# Fitting a nanobody to Enhancer of rudimentary homolog

How can a binder cover greasy side chains without stranding the polar groups beside them? This site on Enhancer of rudimentary homolog mixes aliphatic and aromatic residues with acids, histidines and exposed backbone. Burying nonpolar surface is generally favorable, but a polar group that loses its water needs a new partner.

Target sequence: MSHTILLVQPTRRPEGRTYADYESVNECVEGVCKIYEEHLKRRNPNSPSITYGISQLFDFIDDLADLSCLVYRADTQTHQPYNKDWIKGKIYVLLRRQAQQAGK

Starting nanobody: EVQLVESGGGVVQPGRSLRLSCAASGFSISSRSMHWVRQAPGKGLEWIGNIFARGLILYNPSLKSLVTISRDDSTNTLYLQMNSLRAEDTAIYYCARLPRGGFFFPGGGGNFDYWGKGTLVTVSS

Predicted structure:
Amino acid sequence: MSHTILLVQPTRRPEGRTYADYESVNECVEGVCKIYEEHLKRRNPNSPSITYGISQLFDFIDDLADLSCLVYRADTQTHQPYNKDWIKGKIYVLLRRQAQQAGK
Amino acid sequence: EVQLVESGGGVVQPGRSLRLSCAASGFSISSRSMHWVRQAPGKGLEWIGNIFARGLILYNPSLKSLVTISRDDSTNTLYLQMNSLRAEDTAIYYCARLPRGGFFFPGGGGNFDYWGKGTLVTVSS
Repeated sequence: MSHTILLVQPTRRPEGRTYADYESVNECVEGVCKIYEEHLKRRNPNSPSITYGISQLFDFIDDLADLSCLVYRADTQTHQPYNKDWIKGKIYVLLRRQAQQAGK
Repeated sequence: EVQLVESGGGVVQPGRSLRLSCAASGFSISSRSMHWVRQAPGKGLEWIGNIFARGLILYNPSLKSLVTISRDDSTNTLYLQMNSLRAEDTAIYYCARLPRGGFFFPGGGGNFDYWGKGTLVTVSS
């Protein structure tokens, strides 16, 4: 379990920078997906369910001015920064695994 | 049940120091981002700073030189040390808990799920 701090800046305005924290990288990555899902709910409030492809999610992430996280490392007792591309890679692994489990 | 109880407020003279405490129960204080927030008379809420679960601390930049946040995990207690107090530091001081995955703005606000009742600090000669 690696404590993970998520940093989200939707636009170039630094006043819009927000933070959240999670008990693990996986919870943080799921949290990023939930941010996009809430975005879709706001745009389509009458839809009974939400579906999206990974390319739509990645386009959303690419439009953010900043998306990064700080992952706690017990060996150094510090948080290591990781960028948007690293986060997208974790999302890909998560969603691929979920699709494989649903195909069973 | 989750409870947060602030203490240590009172009347102090300008230039003095004061340490506030926030005793937490119903959860481990090291499991959440814990925050100090204050409200001066007739003003809105002003975020002071936080400590993340693993001890990383952020401060409101306008207050950074005047305050220190700390935590004692063995007593489940959050602290706010305030130095060189001024009349404008007169306020009700609250501790607040951020839920997991909740968002906050440094210098702004957040979606805190539990608040203490507050402790009044009056800086007066």

Residues are numbered sequentially along each chain, without an antibody numbering scheme. All structures and binding effects here are computed, and none has been checked by experiment. Each variant is made from, and compared with, the baseline: the best design up to that point.

## 1. F104->L

Q: Can leucine stand in for the phenylalanine at position 104 of the binder's CDR3 loop?

A: Computed binding goes down sharply. In the baseline, F104 lies against target Y19, and the two residues share a backbone hydrogen bond. The variant yields no reliable pose, so the need for an aromatic ring here is only an inference. F104 stays.

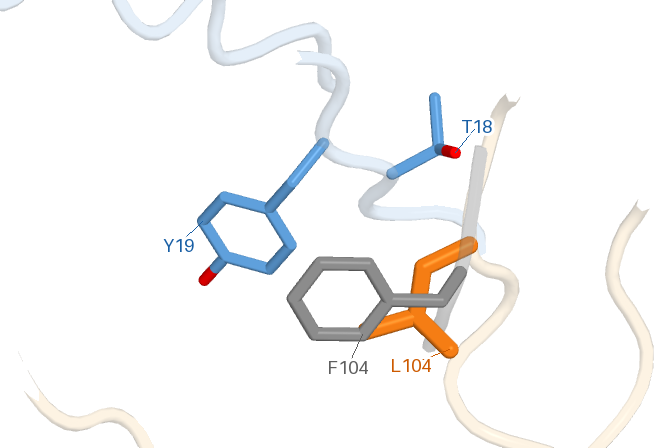
F104->L near target T18 and Y19, with the old side chain in gray, the new one in orange and target residues in blue. The close-ups each come from a single predicted structure, whose polar contacts are dashed; some don't hold up in repeat predictions, and the text doesn't count them.

## 2. G101->L

Q: What happens when G101 in CDR3 gains a leucine side chain?

A: Computed binding goes far down, and glycine is retained. G101 makes a main-chain hydrogen bond with the main chain of target D21, whereas the leucine variant cannot be placed with confidence. Such a close approach may leave little room for a side chain, or require backbone angles that favor glycine.

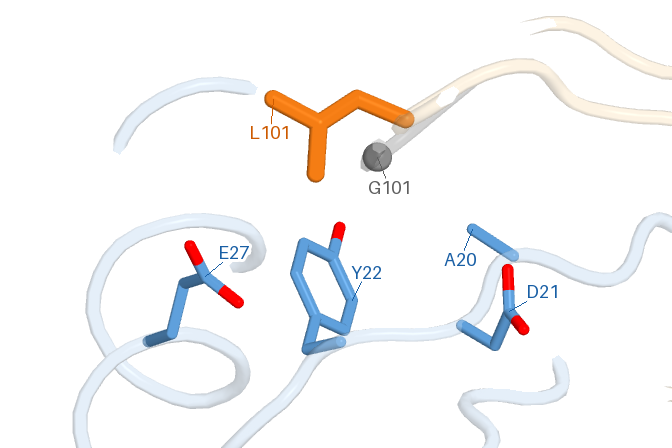
G101->L beside target A20, D21, Y22 and E27.

## 3. F52->N

Q: How does a polar asparagine fare in place of F52 in CDR2?

A: It sends computed binding down steeply. F52 rests across target H3, I5 and D21, and the variant has no dependable pose. A small amide probably cannot replace the ring's broad cover of nonpolar I5, and the substitution is dropped.

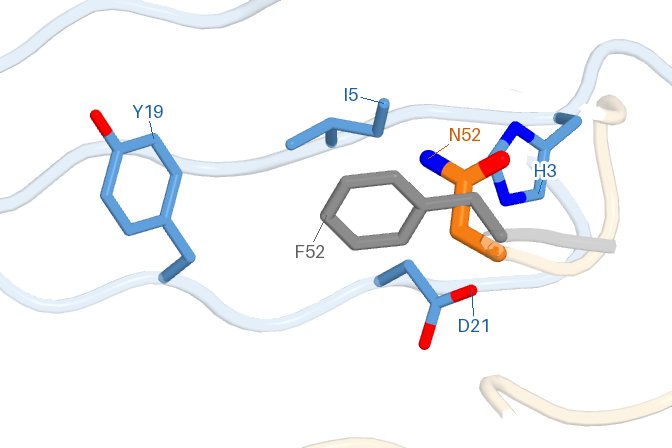
F52->N, laid onto the earlier design's pose, with target H3, I5, Y19 and D21.

## 4. F103->V

Q: What follows from shrinking F103 in CDR3 to valine?

A: Computed binding holds about level. F103 reaches target V8, T18, Y19, A20 and I35, while valine keeps only T18. The contacts do not explain why losing so much packing costs so little. With no gain, the baseline keeps F103.

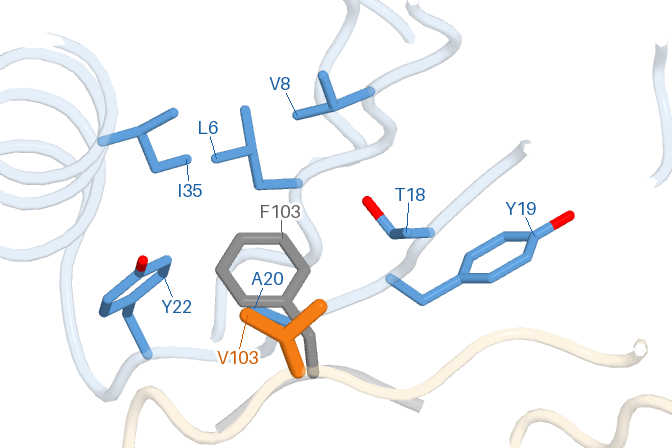
F103->V among target residues including V8, T18, Y19, A20 and I35.

## 5. S33->H

Q: Does histidine suit position 33 in CDR1, now a serine?

A: Computed binding goes down by a wide margin. S33 only grazes target D21. Histidine could in principle hydrogen bond to that acid, but no trustworthy pose emerges, perhaps because the ring needs more room than is available. Serine remains.

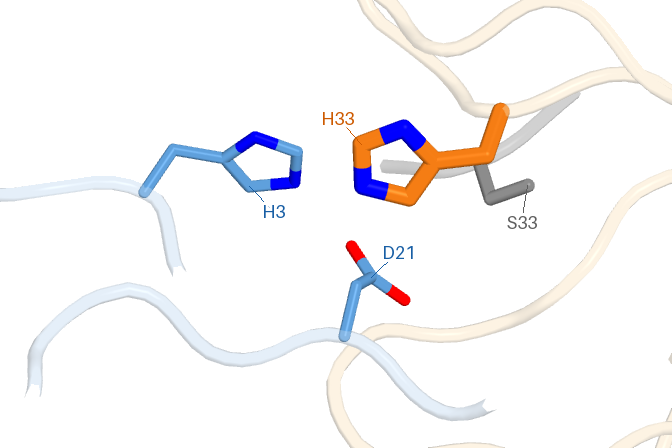
S33->H next to target H3 and D21.

## 6. F52->V

Q: Is valine, which is nonpolar, a workable replacement for binder F52?

A: With valine, computed binding goes down heavily. Where the ring covers target H3, I5 and D21, the variant offers no reliable arrangement to inspect. Taken with the asparagine result, this suggests that size or shape matters as well as hydrophobicity. F52 is kept.

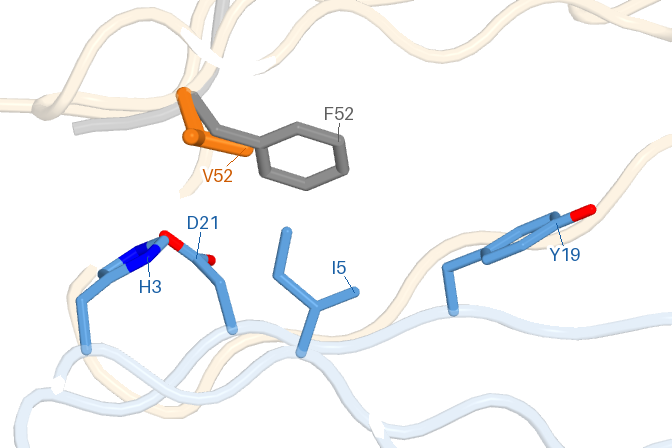
F52->V facing target H3, I5, Y19 and D21.

## 7. S33->L

Q: What if binder S33 becomes leucine?

A: Computed binding again goes far down, so leucine is set aside. Serine's light touch on target D21 gives way to an uncertain pose. A bulky hydrocarbon could crowd the acid and shield it from water without offering a hydrogen bond.

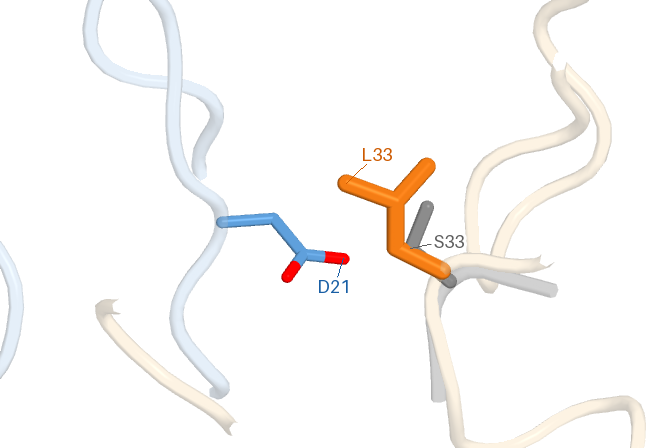
S33->L alongside target D21.

## 8. R100->P

Q: How does the design respond to proline in place of R100 in CDR3?

A: Computed binding is essentially unchanged. Arginine lies against target E23 and forms a salt bridge with it, while proline merely brushes D21. The salt bridge may contribute little overall, as is common when charges must give up water to pair. R100 stays in the baseline.

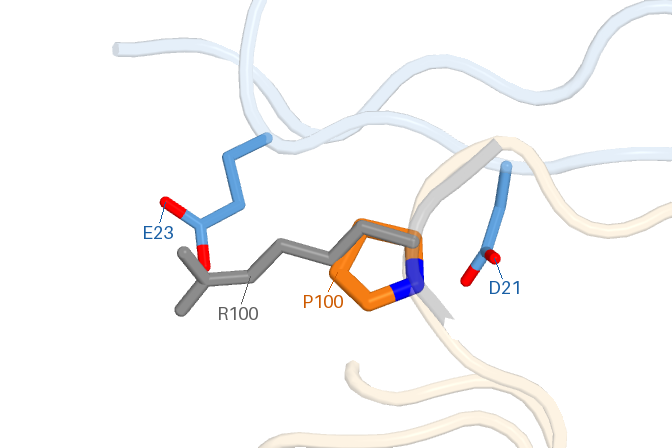
R100->P with target D21 and E23.

## 9. P106->F

Q: What does phenylalanine do in place of P106 in CDR3?

A: It brings computed binding down and is not carried forward. P106 sits against target Y19, but the variant's placement is uncertain. Proline stacks well on aromatic rings and restricts its own backbone, and losing either property could account for the result.

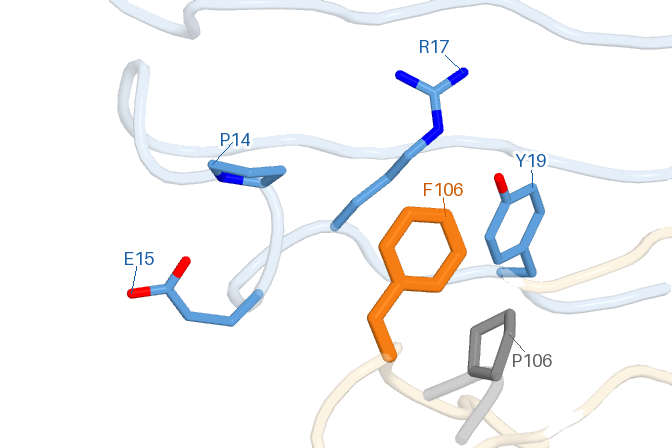
P106->F near target P14, E15, R17 and Y19.

## 10. L98->T

Q: Does exchanging L98 in CDR3 for the smaller, more polar threonine matter?

A: Computed binding stays about where it is. Neither residue makes a lasting contact with the target. Elsewhere, binder R54 picks up packing against target H79, with no evident net benefit. The baseline keeps L98.

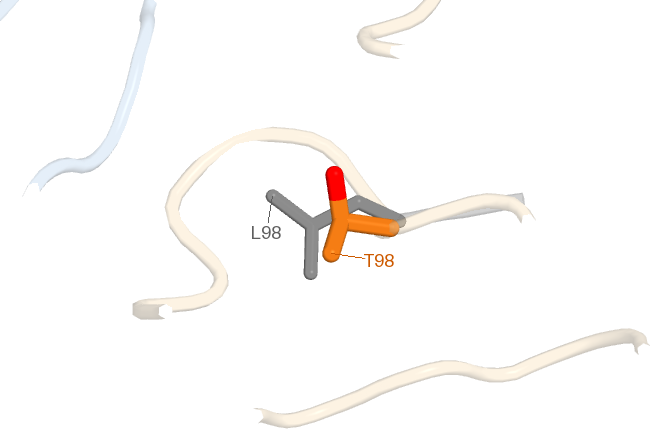
L98->T, with no target residue close enough to be drawn.

## 11. R54->D

Q: What comes of reversing the charge at position 54 in CDR2?

A: There is no clear change in computed binding. Arginine contacts target H3 and Y72; aspartate keeps both and adds packing and a hydrogen bond with H79. Meanwhile, binder F52 trades target H3 for Y19. The gains and losses may cancel, and a positive charge appears unnecessary here. Aspartate is not adopted.

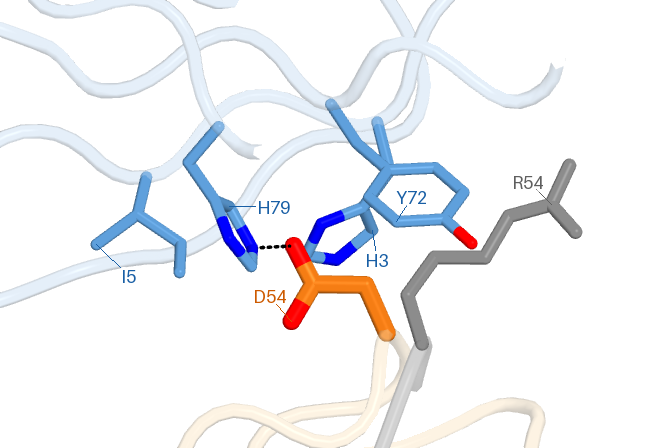
R54->D amid target H3, I5, Y72 and H79.

## 12. S33->K

Q: How does a positively charged lysine perform at binder position 33?

A: Computed binding goes down sharply. Serine sits just within reach of target D21, so a salt bridge might seem possible, yet the lysine variant finds no convincing pose. Histidine, leucine and lysine differ in chemistry but are all larger than serine, which points to limited space. S33 is retained.

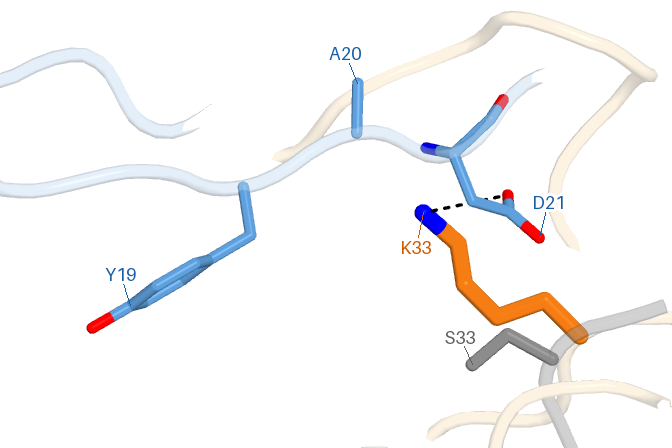
S33->K beside target Y19, A20 and D21.

## 13. F105->S

Q: What is the effect of replacing F105 in CDR3 with serine?

A: Computed binding goes up, and this variant becomes the baseline. Phenylalanine leans on target G16 and T18, whereas serine hydrogen bonds to the backbone of E15 and R17. This target loop seems better served by a small polar partner than by a nonpolar cover.

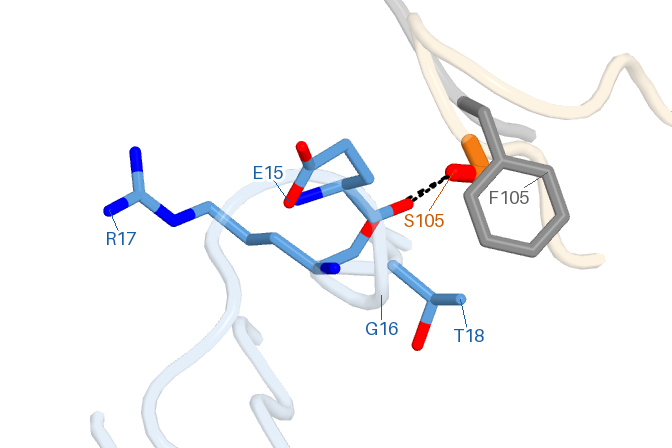
F105->S by target E15, G16, R17 and T18.

## 14. F104->Y

Q: With S105 in place, what does adding a hydroxyl to binder F104 do?

A: Computed binding goes down. Like phenylalanine, tyrosine packs against target Y19 and makes the backbone hydrogen bond, so the contacts leave the difference unexplained. The hydroxyl may lose water without finding a partner. F104 stays.

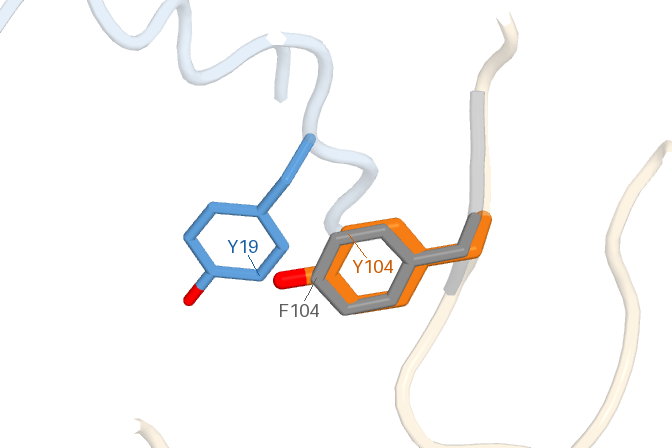
F104->Y against target Y19.

## 15. R54->S

Q: How does a small, neutral serine compare with arginine at binder position 54?

A: Serine takes computed binding up and joins S105 in the baseline. It gives up target H3, keeps Y72, and gains packing and a hydrogen bond with H79, while binder A53 now contacts H3. Aspartate also bonds to H79 without an overall gain, so that bond alone is an unlikely explanation. Serine may offer it without the cost of partly burying a charge, although the two variants start from different baselines.

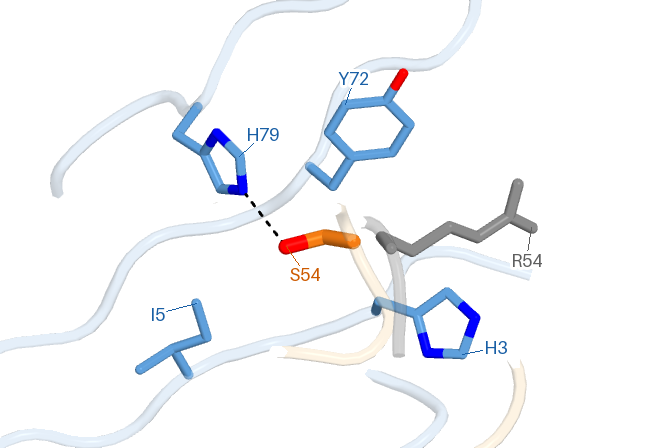
R54->S with target H3, I5, Y72 and H79.

## 16. F104->I

Q: Can branched isoleucine take the place of binder F104?

A: Computed binding goes down a long way, and the baseline stands. Isoleucine preserves both the packing and the backbone hydrogen bond with target Y19, but neighboring binder S105 loses its bond to the backbone of target E15. Since leucine also fares much worse, a flat ring may fit Y19 better and help position the loop.

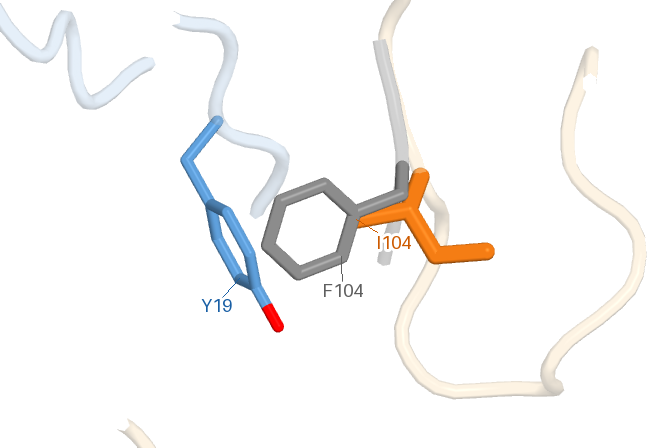
F104->I next to target Y19.

## 17. G102->A

Q: What does a methyl group do at G102 in CDR3?

A: Computed binding goes up, so A102 enters the baseline. Glycine and alanine both only skim target Y19, A20 and D21, and the contacts give no reason for the gain. One possibility is that alanine limits the loop's flexibility and favors its bound shape.

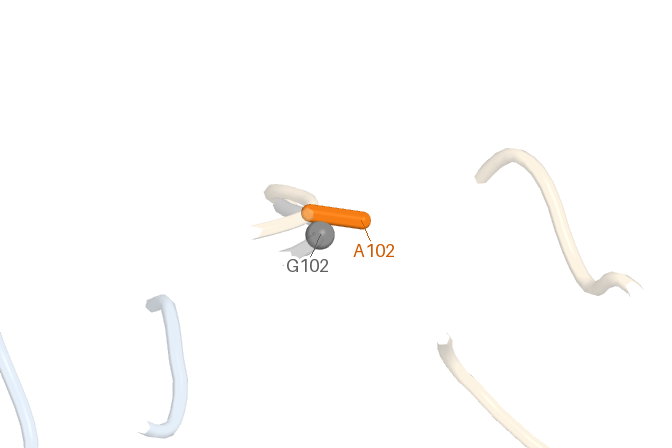
G102->A, with no target residue near enough to appear.

## 18. F52->M

Q: Can methionine, large and nonpolar but flexible, substitute for binder F52?

A: Computed binding goes down steeply, and the substitution is rejected. In the current baseline, F52 contacts target I5, Y19 and D21. Methionine loses Y19, and binder S33 no longer packs against target D21. Together with asparagine and valine, this suggests that the site prefers a broad, rigid ring.

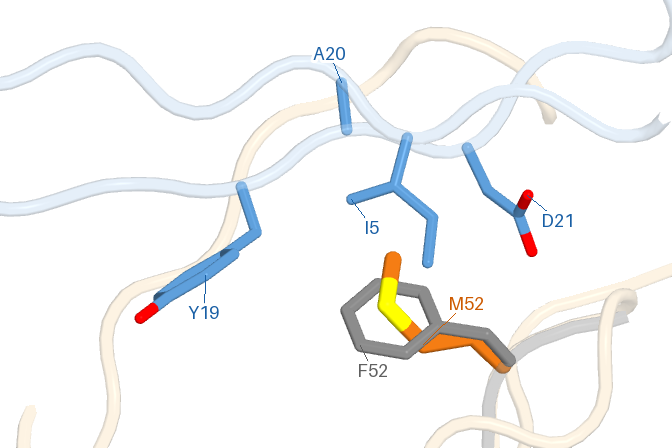
F52->M among target I5, Y19, A20 and D21.

## What the target wants from a binder

The best design combines R54->S + G102->A + F105->S, and its computed binding is far above that of the start, with a confidently predicted interface.

Final nanobody: EVQLVESGGGVVQPGRSLRLSCAASGFSISSRSMHWVRQAPGKGLEWIGNIFASGLILYNPSLKSLVTISRDDSTNTLYLQMNSLRAEDTAIYYCARLPRGAFFSPGGGGNFDYWGKGTLVTVSS

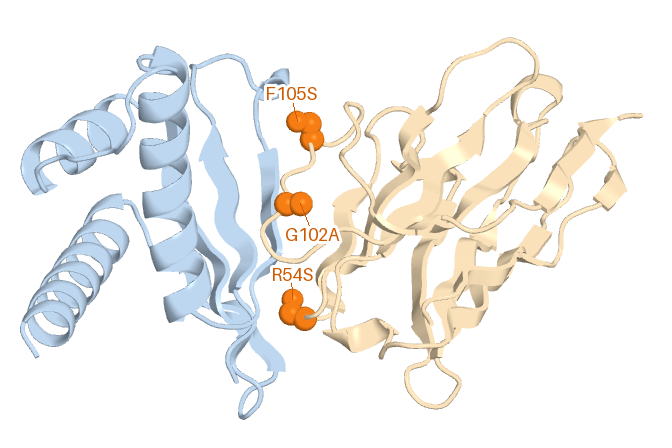
The whole final complex, with the target in pale blue, the binder in pale orange and the side chains that differ from the start as orange spheres.

The predictions favor a binder built around the target strand carrying Y19 and D21. Binder G101 and F104 pair with its backbone, while F52, L58, F103, F104 and P106 gather around target Y19. Among the residues tried, phenylalanine is preferred at binder positions 52 and 104, glycine at 101 and proline at 106.

Around this core, the predictions favor small side chains: serine at 33 beside target D21, serine at 54 bonding to target H79, and serine at 105, which in the final model bonds to the backbone of target R17. Alanine is preferred over glycine at 102. Binder positions 98, 100 and 103 look more tolerant, though each is tested with only one substitution.

The changes to avoid, by these predictions, are added bulk at binder positions 33 and 101, loss of the aromatic ring at 52 or 104 and, less severely, tyrosine at 104 or phenylalanine at 106.